Side-chain replacements in an antibody Fv and their predicted effects

The target is a Bacteroidales protein annotated as an MHC class I antigen, or possibly one domain of it.

Target sequence: MEPRYVIILDFCIGVLNIIRLTDEEVKESEQYNDFEEYLSTWENKYGFRLNNCQWMTTENLNVYWYENGQEVSREQF

Starting Fv, with VH and VL each numbered sequentially: VH: EVQLVESGGGVVQPGGSLRLSCAASGFTVSSYDMHWVRQAPGKGLEWVSVIFYDKGSTYYADSVKGRFSISRDDSKNSLYLQMNSLRTEDTALYYCAKESILDISSGGHMYEGMDVWGQGTTVTVSS VL: QSVLTQPPSASGTPGQRVTISCSGSSSRIGPNAVNWYQQLPGTAPKLLIYSNNKRPSGVPDRFSGSKSGTSASLAISGLQSEDEADYYCAARENSLTIVFGGGTKLTVL

The predicted pose of the binder on its target:
């Protein structure tokens, strides 16, 4: 699965970061032992503290919004 | 008793260097984020630098970036600020401060503020 | 001062309630938790409020903090002469660095 997007839950300040990787960045990530090691080089650039985050990668970005147990559009949320 | 004591301040000419020390007692320096904060005479507080407890990563205010270097020595339970290429605008009282870790069960914010400060050490940069 | 704006001064008489505002100038500051520091004349700063509205042990409950959107407020009820001090808000621009407001000199008349 290609890491096209990385999603970072930043517990330090309660922020969600959604970052789309370029083709060059995807290729660059392959030069590291694992993706977490690659992400640790981005802390200054994006202003997150990786040890205090949870993160995931995905090839496709899908976001669903819910209010009162019902799916709503982003605009209604 | 939890305590921070700064030292190493003095008078230096522009372009000079100075190294500040901060001795900690009552807690382990490497278990907390440690900060330097300065206050120019008659002015407000200015955050200067941090060293993070977990990886020892360091970050700086733009005004000092490239000139100042924060470090710690775990064997001496001490924090340091190496100041190079000093300018007259670096004249200030320099504090070290300990930052507590946020209890994430209370809302997902990790930082609890700088809860222990030293008395400060004065740096004067003057021709 | 593009990040955290405080009034330069505030005043009140003993027993009154005084508020000090702290306004963020960007969306990145607005979501972030605000701390408040008290600096009595000739002394080091003291943490007064953290995480917008929480008091450290030993801070009287007449000090309270609140936050709404990009604005935070420190309230002091039952004002006392020893409350005469400078007050600073602080917040993070990101998870790495801190900014202080310009400070508010509180005078007790």
């Amino acid at each position: 699965m290609e890491p096209r997007y990385v999603i970072i839950l930043d517990f330090c300040i309660g922020v969600l970061n959604i970052i789309r990787l370029t083709d060059e960045e995807v290729k660059e990530s392959e030069q590291y032992n694992d993706f977490e090691e690659y992400l640790s080089t981005w802390e200054n650039k994006y202003g997150f503290r990786l040890n205090n985050c949870q993160w995931m990668t995905t090839e496709n970005l899908n976001v669903y919004w819910y209010e009162n147990g019902q799916e709503v559009s982003r605009e209604q949320f | 008793e939890v305590q921070l004591v700064e030292s190493g301040g003095g008078v230096v000419q522009p372009g000079g260097s100075l190294r500040l020390s901060c001795a900690a007692s009552g807690f382990t320096v490497s278990s907390y984020d440690m900060h330097w904060v300065r206050q120019a005479p008659g002015k407000g507080l200015e955050w200067v630098s941090v060293i993070f407890y977990d990886k020892g990563s360091t970050y700086y205010a733009d005004s000092v970036k490239g000139r100042f270097s924060i470090s710690r020595d775990d064997s001496k339970n001490s924090l340091y600020l190496q100041m190079n290429s000093l300018r007259t605008e670096d004249t200030a009282l320099y504090y070290c401060a300990k930052e507590s870790i946020l209890d994430i069960s209370s809302g997902g914010h990790m930082y609890e503020g700088m809860d222990v400060w030293g008395q400060g050490t004065t740096v004067t940069v003057s021709s | 001062q593009s990040v955290l704006t405080q009034p330069p001064s505030a005043s009140g008489t003993p027993g009154q309630r005084v508020t000090i505002s702290c306004s963020g100038s960007s969306s990145r500051i607005g979501p972030n938790a605000v701390n408040w520091y008290q600096q009595l004349p000739g002394t080091a700063p003291k943490l007064l409020i953290y995480s917008n509205n929480k008091r450290p042990s030993g801070v009287p409950d007449r000090f309270s903090g609140s936050k709404s959107g990009t604005s935070a407020s420190l309230a002091i009820s039952g004002l006392q002469s020893e409350d005469e001090a400078d007050y600073y808000c602080a917040a993070r621009e990101n998870s790495l660095t801190i900014v202080f407001g310009g400070g508010t000199k509180l005078t007790v008349l």

All structures and binding outcomes here come from computational prediction, not from measurement.

The first mutant, VL Leu96Arg, ranks far lower than the starting design. Leu96, in CDR-L3, rests against target Gly47, and with arginine the model cannot place the Fv reliably. Glycine offers little besides backbone, which may suit a compact nonpolar neighbor better than a long, charged one. The starting design stays as the current lead.

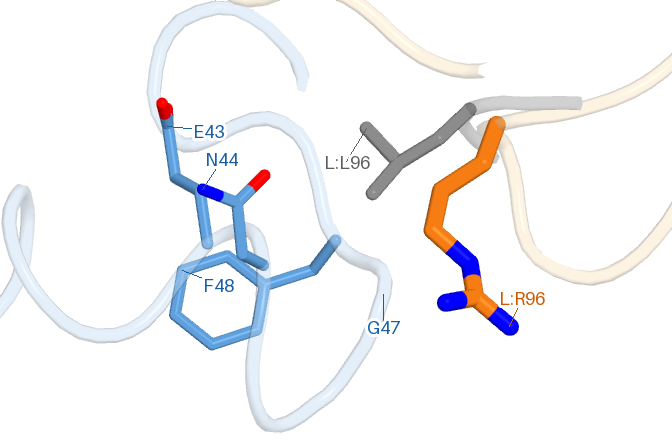
VL Leu96Arg near target Glu43, Asn44, Gly47 and Phe48, with the old side chain gray, the new one orange and target residues blue. Throughout, dashed lines are the polar contacts of just the one model drawn; the text follows the consensus of the predictions, so the two can differ.

Combining VH His109Trp, VH Met110Ser and VL Leu96Phe gives a mutant that underperforms in silico. In CDR-H3 of the current lead, His109 only grazes target Phe11 and Cys12, while Met110 lies against Cys12. Serine offers less nonpolar surface than methionine, and phenylalanine brings a rigid ring to the contact with target Gly47. Either could hurt, but the binding geometry is uncertain and the three effects cannot be separated.

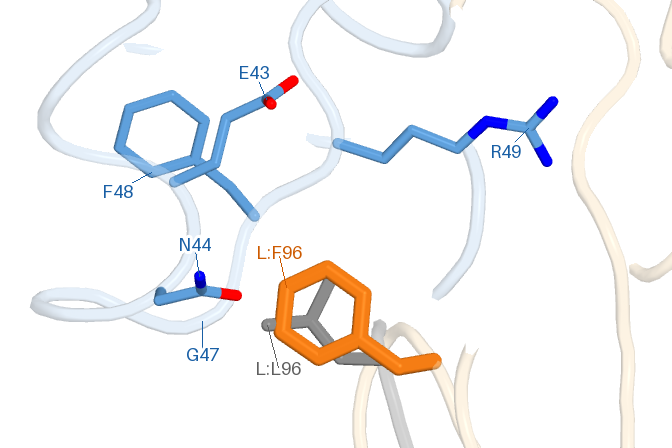
VL Leu96Phe with target Glu43, Asn44, Gly47, Phe48 and Arg49.

VH His109Tyr with VL Ser95Leu is strongly disfavored by the calculation, and no dependable arrangement emerges. VL Ser95 does a lot for its size: it hydrogen bonds to target Asp10, sits against Cys12 and Phe48, and makes a backbone hydrogen bond with Gly47. Leucine has no hydroxyl and needs more room. That is a plausible cause, although the tyrosine may contribute.

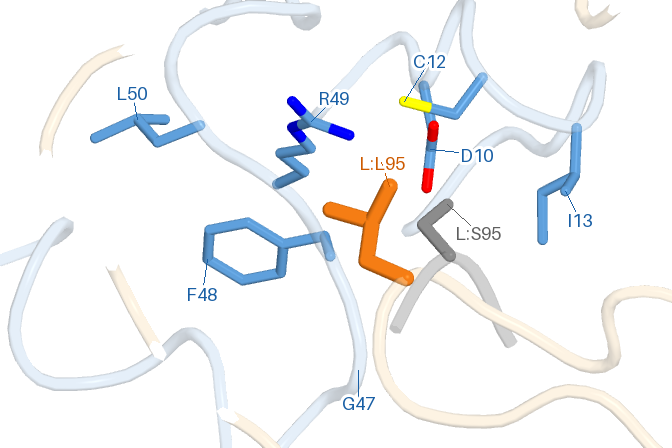
VL Ser95Leu, overlaid on the earlier pose, among target Asp10, Cys12, Gly47, Phe48 and Arg49.

VH His109Trp by itself ranks higher. Where histidine scarcely reached target Phe11 and Cys12, tryptophan lies against target Arg49 and Asn52, and its backbone hydrogen bonds to Asn52. A broad indole ring is a good partner for the flat ends of arginine and asparagine side chains, which may explain the gain. The earlier triple mutant therefore probably suffered from its other replacements. This mutant becomes the current lead, with VH Met110 now only brushing the target.

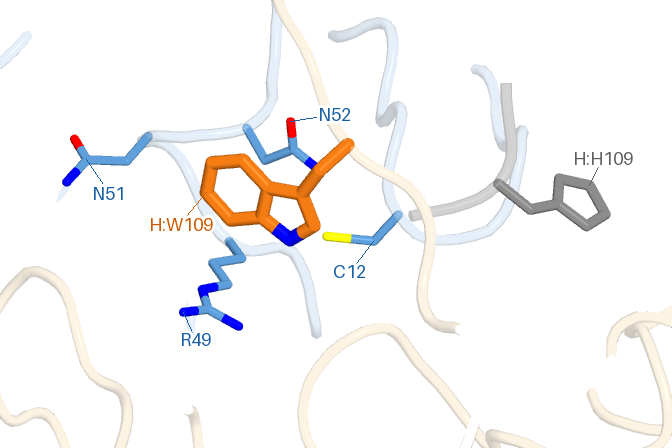
VH His109Trp, with the old binder overlaid on the new pose, beside target Cys12, Arg49, Asn51 and Asn52.

The calculation ranks VH Met110Arg, VL Pro31Arg and VL Arg92Tyr, made together, far below the current lead. Of the original residues, only VL Arg92 has a firm contact, against target Ile13; VL Pro31, in CDR-L1, has no persistent one. Removing a proline can loosen a loop, and tyrosine cannot bend as arginine does, but without a trustworthy model of the complex these remain guesses.

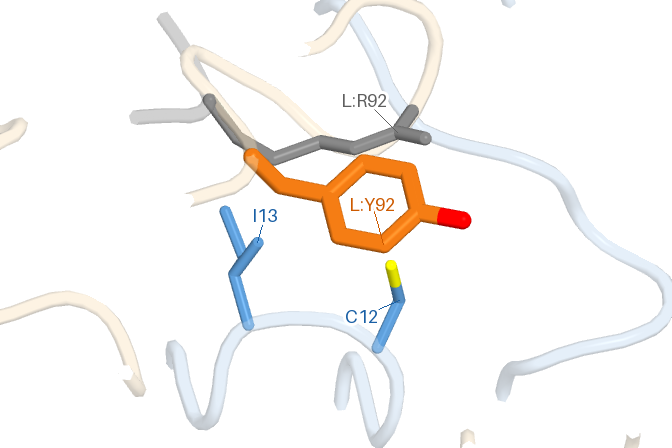
VL Arg92Tyr beside target Cys12 and Ile13.

A mutant carrying VH Asp54Gln, VL Asn94Asp and VL Ser95Thr underperforms by a wide margin, and its position on the target is unresolved. VH Asp54, in CDR-H2, forms a salt bridge with target Arg49 and a hydrogen bond with Asn51, and neutral glutamine cannot keep the salt bridge. In VL, aspartate puts a charge where Asn94 touches target Gly47, while threonine keeps the hydroxyl of Ser95 but adds a branch near target Asp10 and Cys12. Even modest replacements may add up when each disturbs a contact.

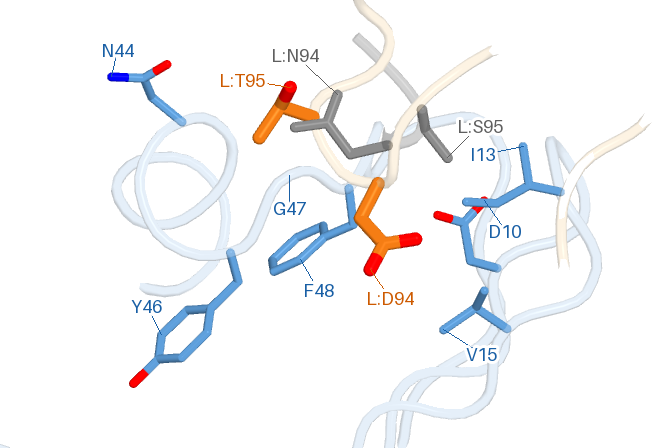
VL Ser95Thr and Asn94Asp, overlaid on the earlier pose, near target Asp10, Ile13, Gly47 and Phe48.

VH Phe52Met is heavily disfavored, leaving no well-defined complex. Phe52 lies against target Arg49, and an aromatic face can interact favorably with the positive guanidinium group. Methionine is also hydrophobic, but it is flexible and has no ring. Because this replacement stands alone, it suggests that the position needs a flat aromatic surface and that hydrophobicity is not enough.

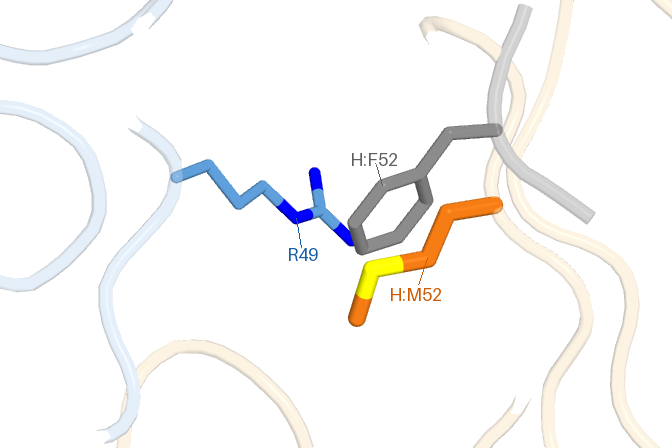
VH Phe52Met next to target Arg49.

With VH Ile104Leu, VH Met110Arg and VL Ile98Val, the Fv ranks much lower. Residue 104 moves from target Phe11 to Asn52. Arg110 forms a backbone hydrogen bond with target Phe11 and touches Cys12 and Asn52, but it also brings its positive charge close to target Arg49. VH Trp109 gives up its contacts with Arg49 and Asn52 and lies against target Gly14 instead, while VL residue 98 makes no lasting contact in either form. Charge repulsion and a displaced tryptophan probably outweigh the new contacts in this arrangement.

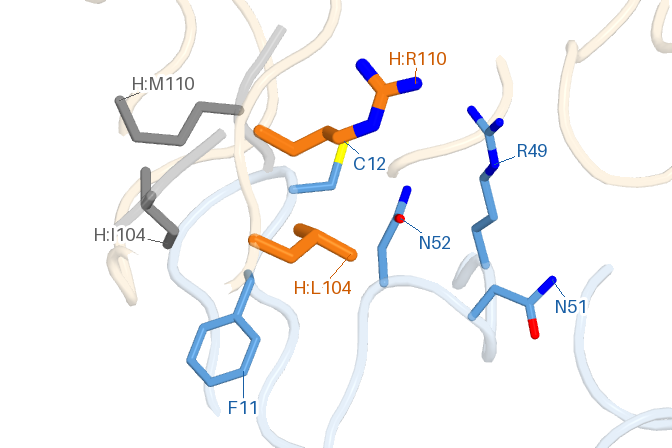
VH Met110Arg and Ile104Leu with target Phe11, Cys12, Arg49, Asn51 and Asn52.

Pairing VH Asp33Ser with VH Gly108Leu lowers the ranking sharply, and the model finds no convincing placement. Asp33, in CDR-H1, also forms a salt bridge with target Arg49, which serine cannot do. Gly108 just skims target Phe11 and Asn52, and leucine could crowd that spot or restrict the bend of CDR-H3. Either would be a reasonable explanation.

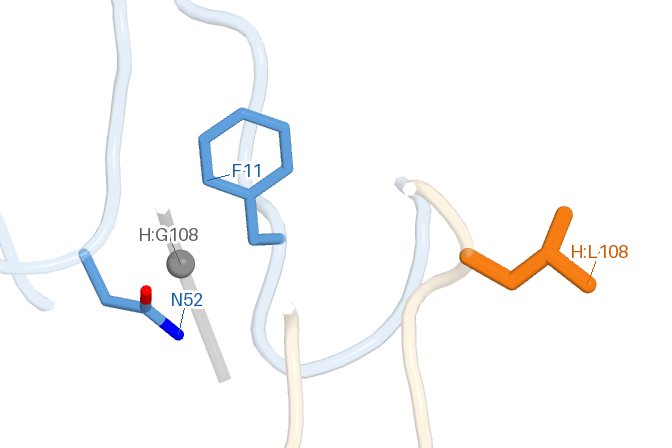
VH Gly108Leu, overlaid on the earlier pose, near target Phe11 and Asn52.

VH Ile104Leu, VH Met110Pro and VL Asn94Thr together fall far behind the current lead in silico. The original residues meet target Phe11, the edge of Cys12, and Gly47, respectively, but the mutant's contacts cannot be read with confidence. Proline constrains the backbone right beside VH Trp109, and threonine adds branching near target Gly47. Neither is tested separately here.

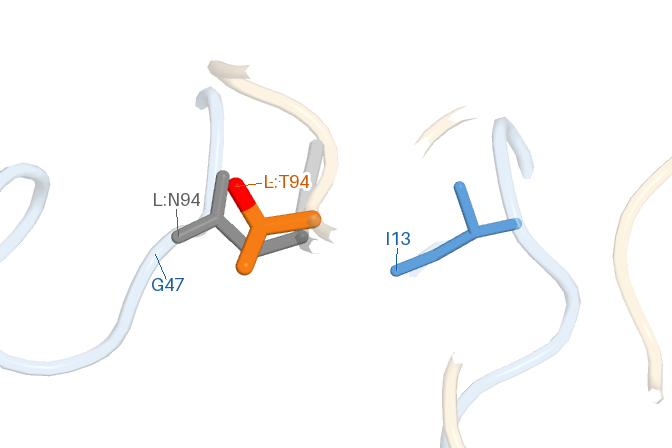
VL Asn94Thr near target Ile13 and Gly47.

The calculation favors VH Tyr53Phe combined with VH Glu112Ile. Residue 53 only brushes target Arg49, with or without its hydroxyl, and residue 112 has no consistent target contact before or after, so the contacts do not explain the gain. An indirect effect on loop shape or overall charge is possible. Both replacements pass into the current lead, alongside VH Trp109.

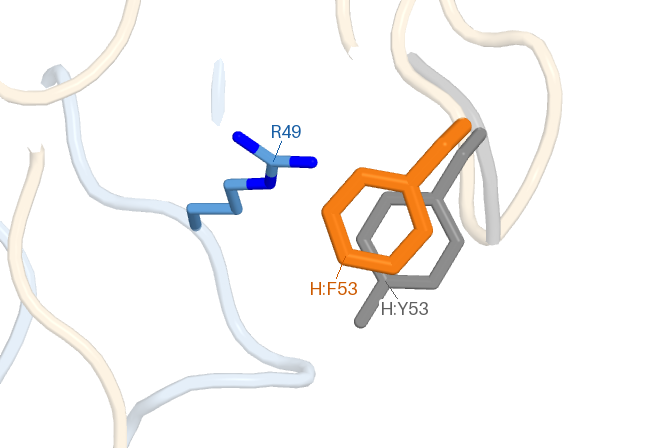
VH Tyr53Phe beside target Arg49.

VL Ile29Val with VL Ile98Val ranks about level with the current lead. Each replacement shortens a branched nonpolar side chain by one carbon, in CDR-L1 and CDR-L3 respectively, and neither position engages the target steadily. The trimming appears tolerated, but it is not carried forward.

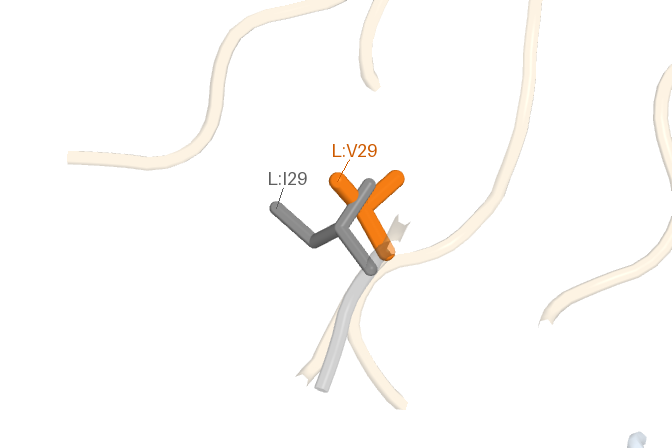
VL Ile29Val, with no target residue close enough to be drawn.

The mutant with VH Asp103Glu, Ile104Leu and Met110Arg outperforms the current lead in silico and takes its place. Residue 103 still makes no regular contact, and Leu104 keeps isoleucine's contact with target Phe11. Arg110, in place of a loosely touching methionine, hydrogen bonds to the backbone of target Phe11 and lies against Ile13. Nearby, VH Trp109 gains contact with target Cys12 and a further hydrogen bond to Asn52, and VH Tyr111 pairs its backbone with that of Cys12, although VH Tyr59 loses touch with target Asn44.

Leu104 and Arg110 ranked much lower together in an earlier background, where the arginine approached target Arg49 and Trp109 was displaced. Here neither problem appears. Their value therefore seems to depend on how the surrounding residues position the loop, and no single replacement can claim the credit.

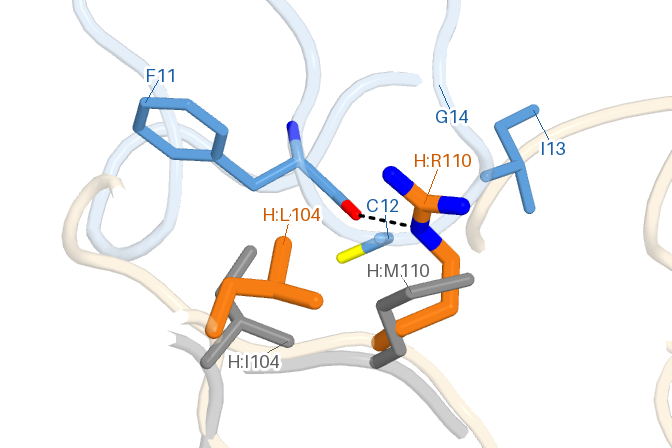
VH Met110Arg and Ile104Leu with target Phe11, Cys12, Ile13 and Gly14.

VH Leu104Asp with VL Arg92Lys is disfavored by a large margin, with no reliable binding geometry. Aspartate puts a charge where leucine covers the ring of target Phe11, a poor chemical match. Lysine keeps the charge of VL Arg92 but offers a different shape to target Ile13. The aspartate is the more drastic replacement, though the pair cannot be disentangled.

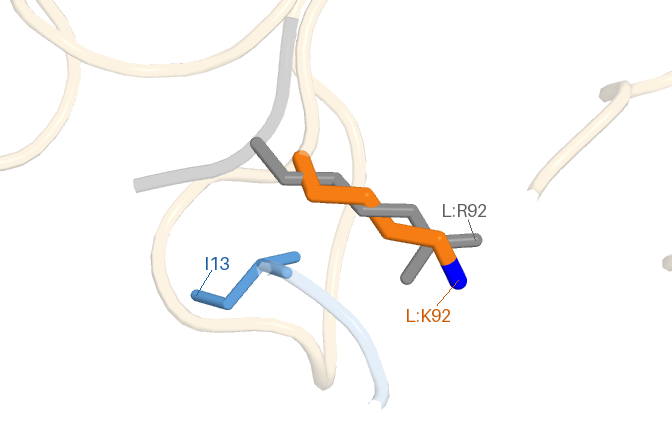
VL Arg92Lys, overlaid on the earlier pose, beside target Ile13.

Introducing VH Asp33Thr, Leu104Phe and Gly108Asn drops the Fv far down the ranking and leaves its placement in doubt. Threonine removes a salt bridge to target Arg49, phenylalanine enlarges the residue against target Phe11, and asparagine adds a side chain where glycine passes Phe11 and Asn52. Positions 33 and 108 have again changed together, so their separate importance remains unknown.

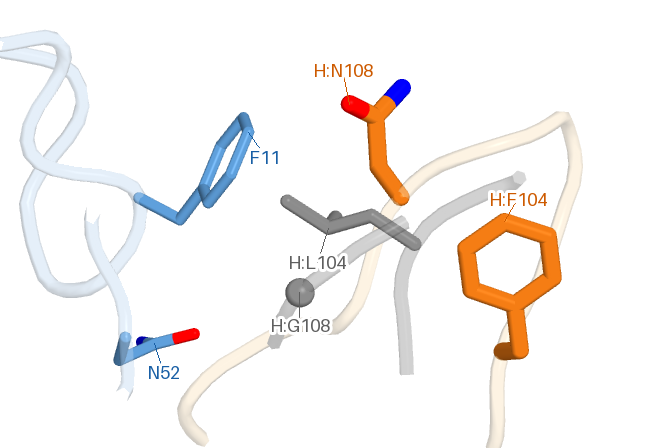
VH Leu104Phe and Gly108Asn, overlaid on the earlier pose, near target Phe11 and Asn52.

VL Ile98Val alone leaves the ranking essentially unchanged, and the current lead keeps isoleucine. Neither side chain holds a contact with the target. This makes the valine an unlikely cause of the earlier drop in which it took part, although the background differs.

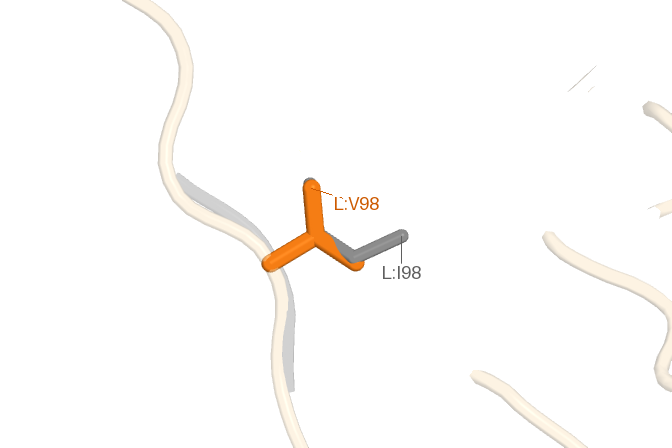
VL Ile98Val, with no target residue near enough to show.

VH Phe53Tyr with VL Arg92Tyr ranks lower. The restored Tyr53 still only grazes target Arg49, and VL Tyr92 lies against target Ile13 as arginine did. Elsewhere, however, VH Trp109 loses a hydrogen bond to target Asn52. That loss may account for the decline, but it cannot be traced to either replacement alone.

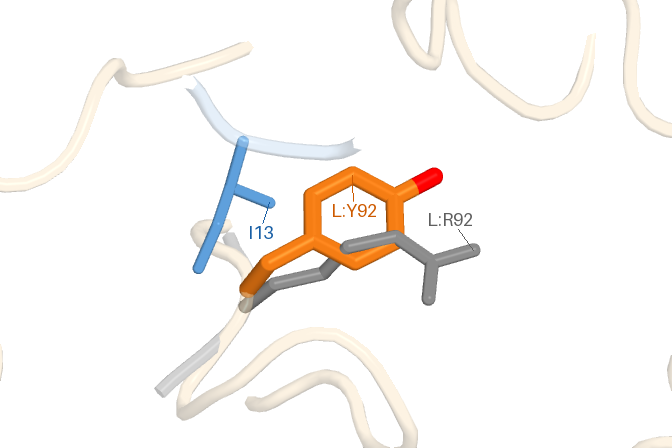
VL Arg92Tyr next to target Ile13.

The best design overall carries VH Tyr53Phe, Asp103Glu, Ile104Leu, His109Trp, Met110Arg and Glu112Ile, with VL unchanged. It ranks far higher than the starting design, and its interface is predicted with confidence.

Final sequence: VH: EVQLVESGGGVVQPGGSLRLSCAASGFTVSSYDMHWVRQAPGKGLEWVSVIFFDKGSTYYADSVKGRFSISRDDSKNSLYLQMNSLRTEDTALYYCAKESILELSSGGWRYIGMDVWGQGTTVTVSS VL: QSVLTQPPSASGTPGQRVTISCSGSSSRIGPNAVNWYQQLPGTAPKLLIYSNNKRPSGVPDRFSGSKSGTSASLAISGLQSEDEADYYCAARENSLTIVFGGGTKLTVL

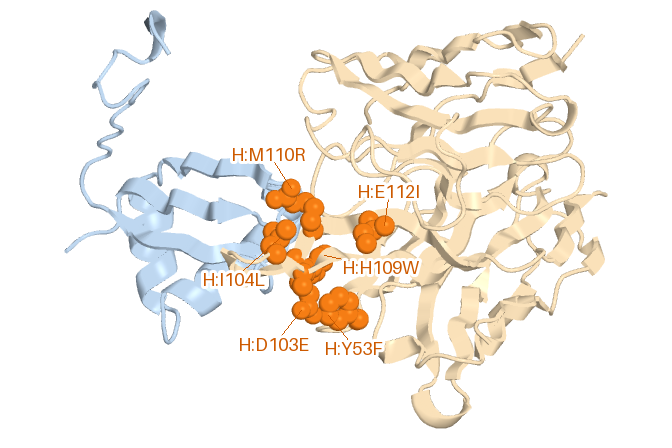
The final complex, with the target pale blue, the binder pale orange and the side chains that differ from the start as orange spheres.

Around target Arg49, the predictions favor a combination of acidic and aromatic side chains. VH Asp33 and Asp54 supply salt bridges, VH Phe52 and Trp109 supply rings, and VH Tyr111 adds a hydrogen bond. The evidence is most direct for Phe52 and Trp109, each tested alone. Trp109 also hydrogen bonds to target Asn52, while VH Asp54 and Lys55 meet Asn51.

Along target Phe11, Cys12 and Ile13, the favored design combines nonpolar contact with hydrogen bonds to the backbone. It uses a medium aliphatic residue at VH 104, arginine at VH 110 when the loop keeps it clear of target Arg49, tyrosine at VH 111 and arginine at VL 92. Near target Asp10 and Gly47, the calculation prefers the original CDR-L3 residues: Asn94, a small hydroxyl-bearing Ser95 and a nonpolar Leu96.

The predictions argue most clearly against methionine at VH 52 and arginine at VL 96. With less certainty, since the replacements came in groups, they also discourage neutralizing VH Asp33 or Asp54, enlarging VH Gly108 or VL Ser95, placing a charge against target Phe11, or bringing a positive side chain close to target Arg49.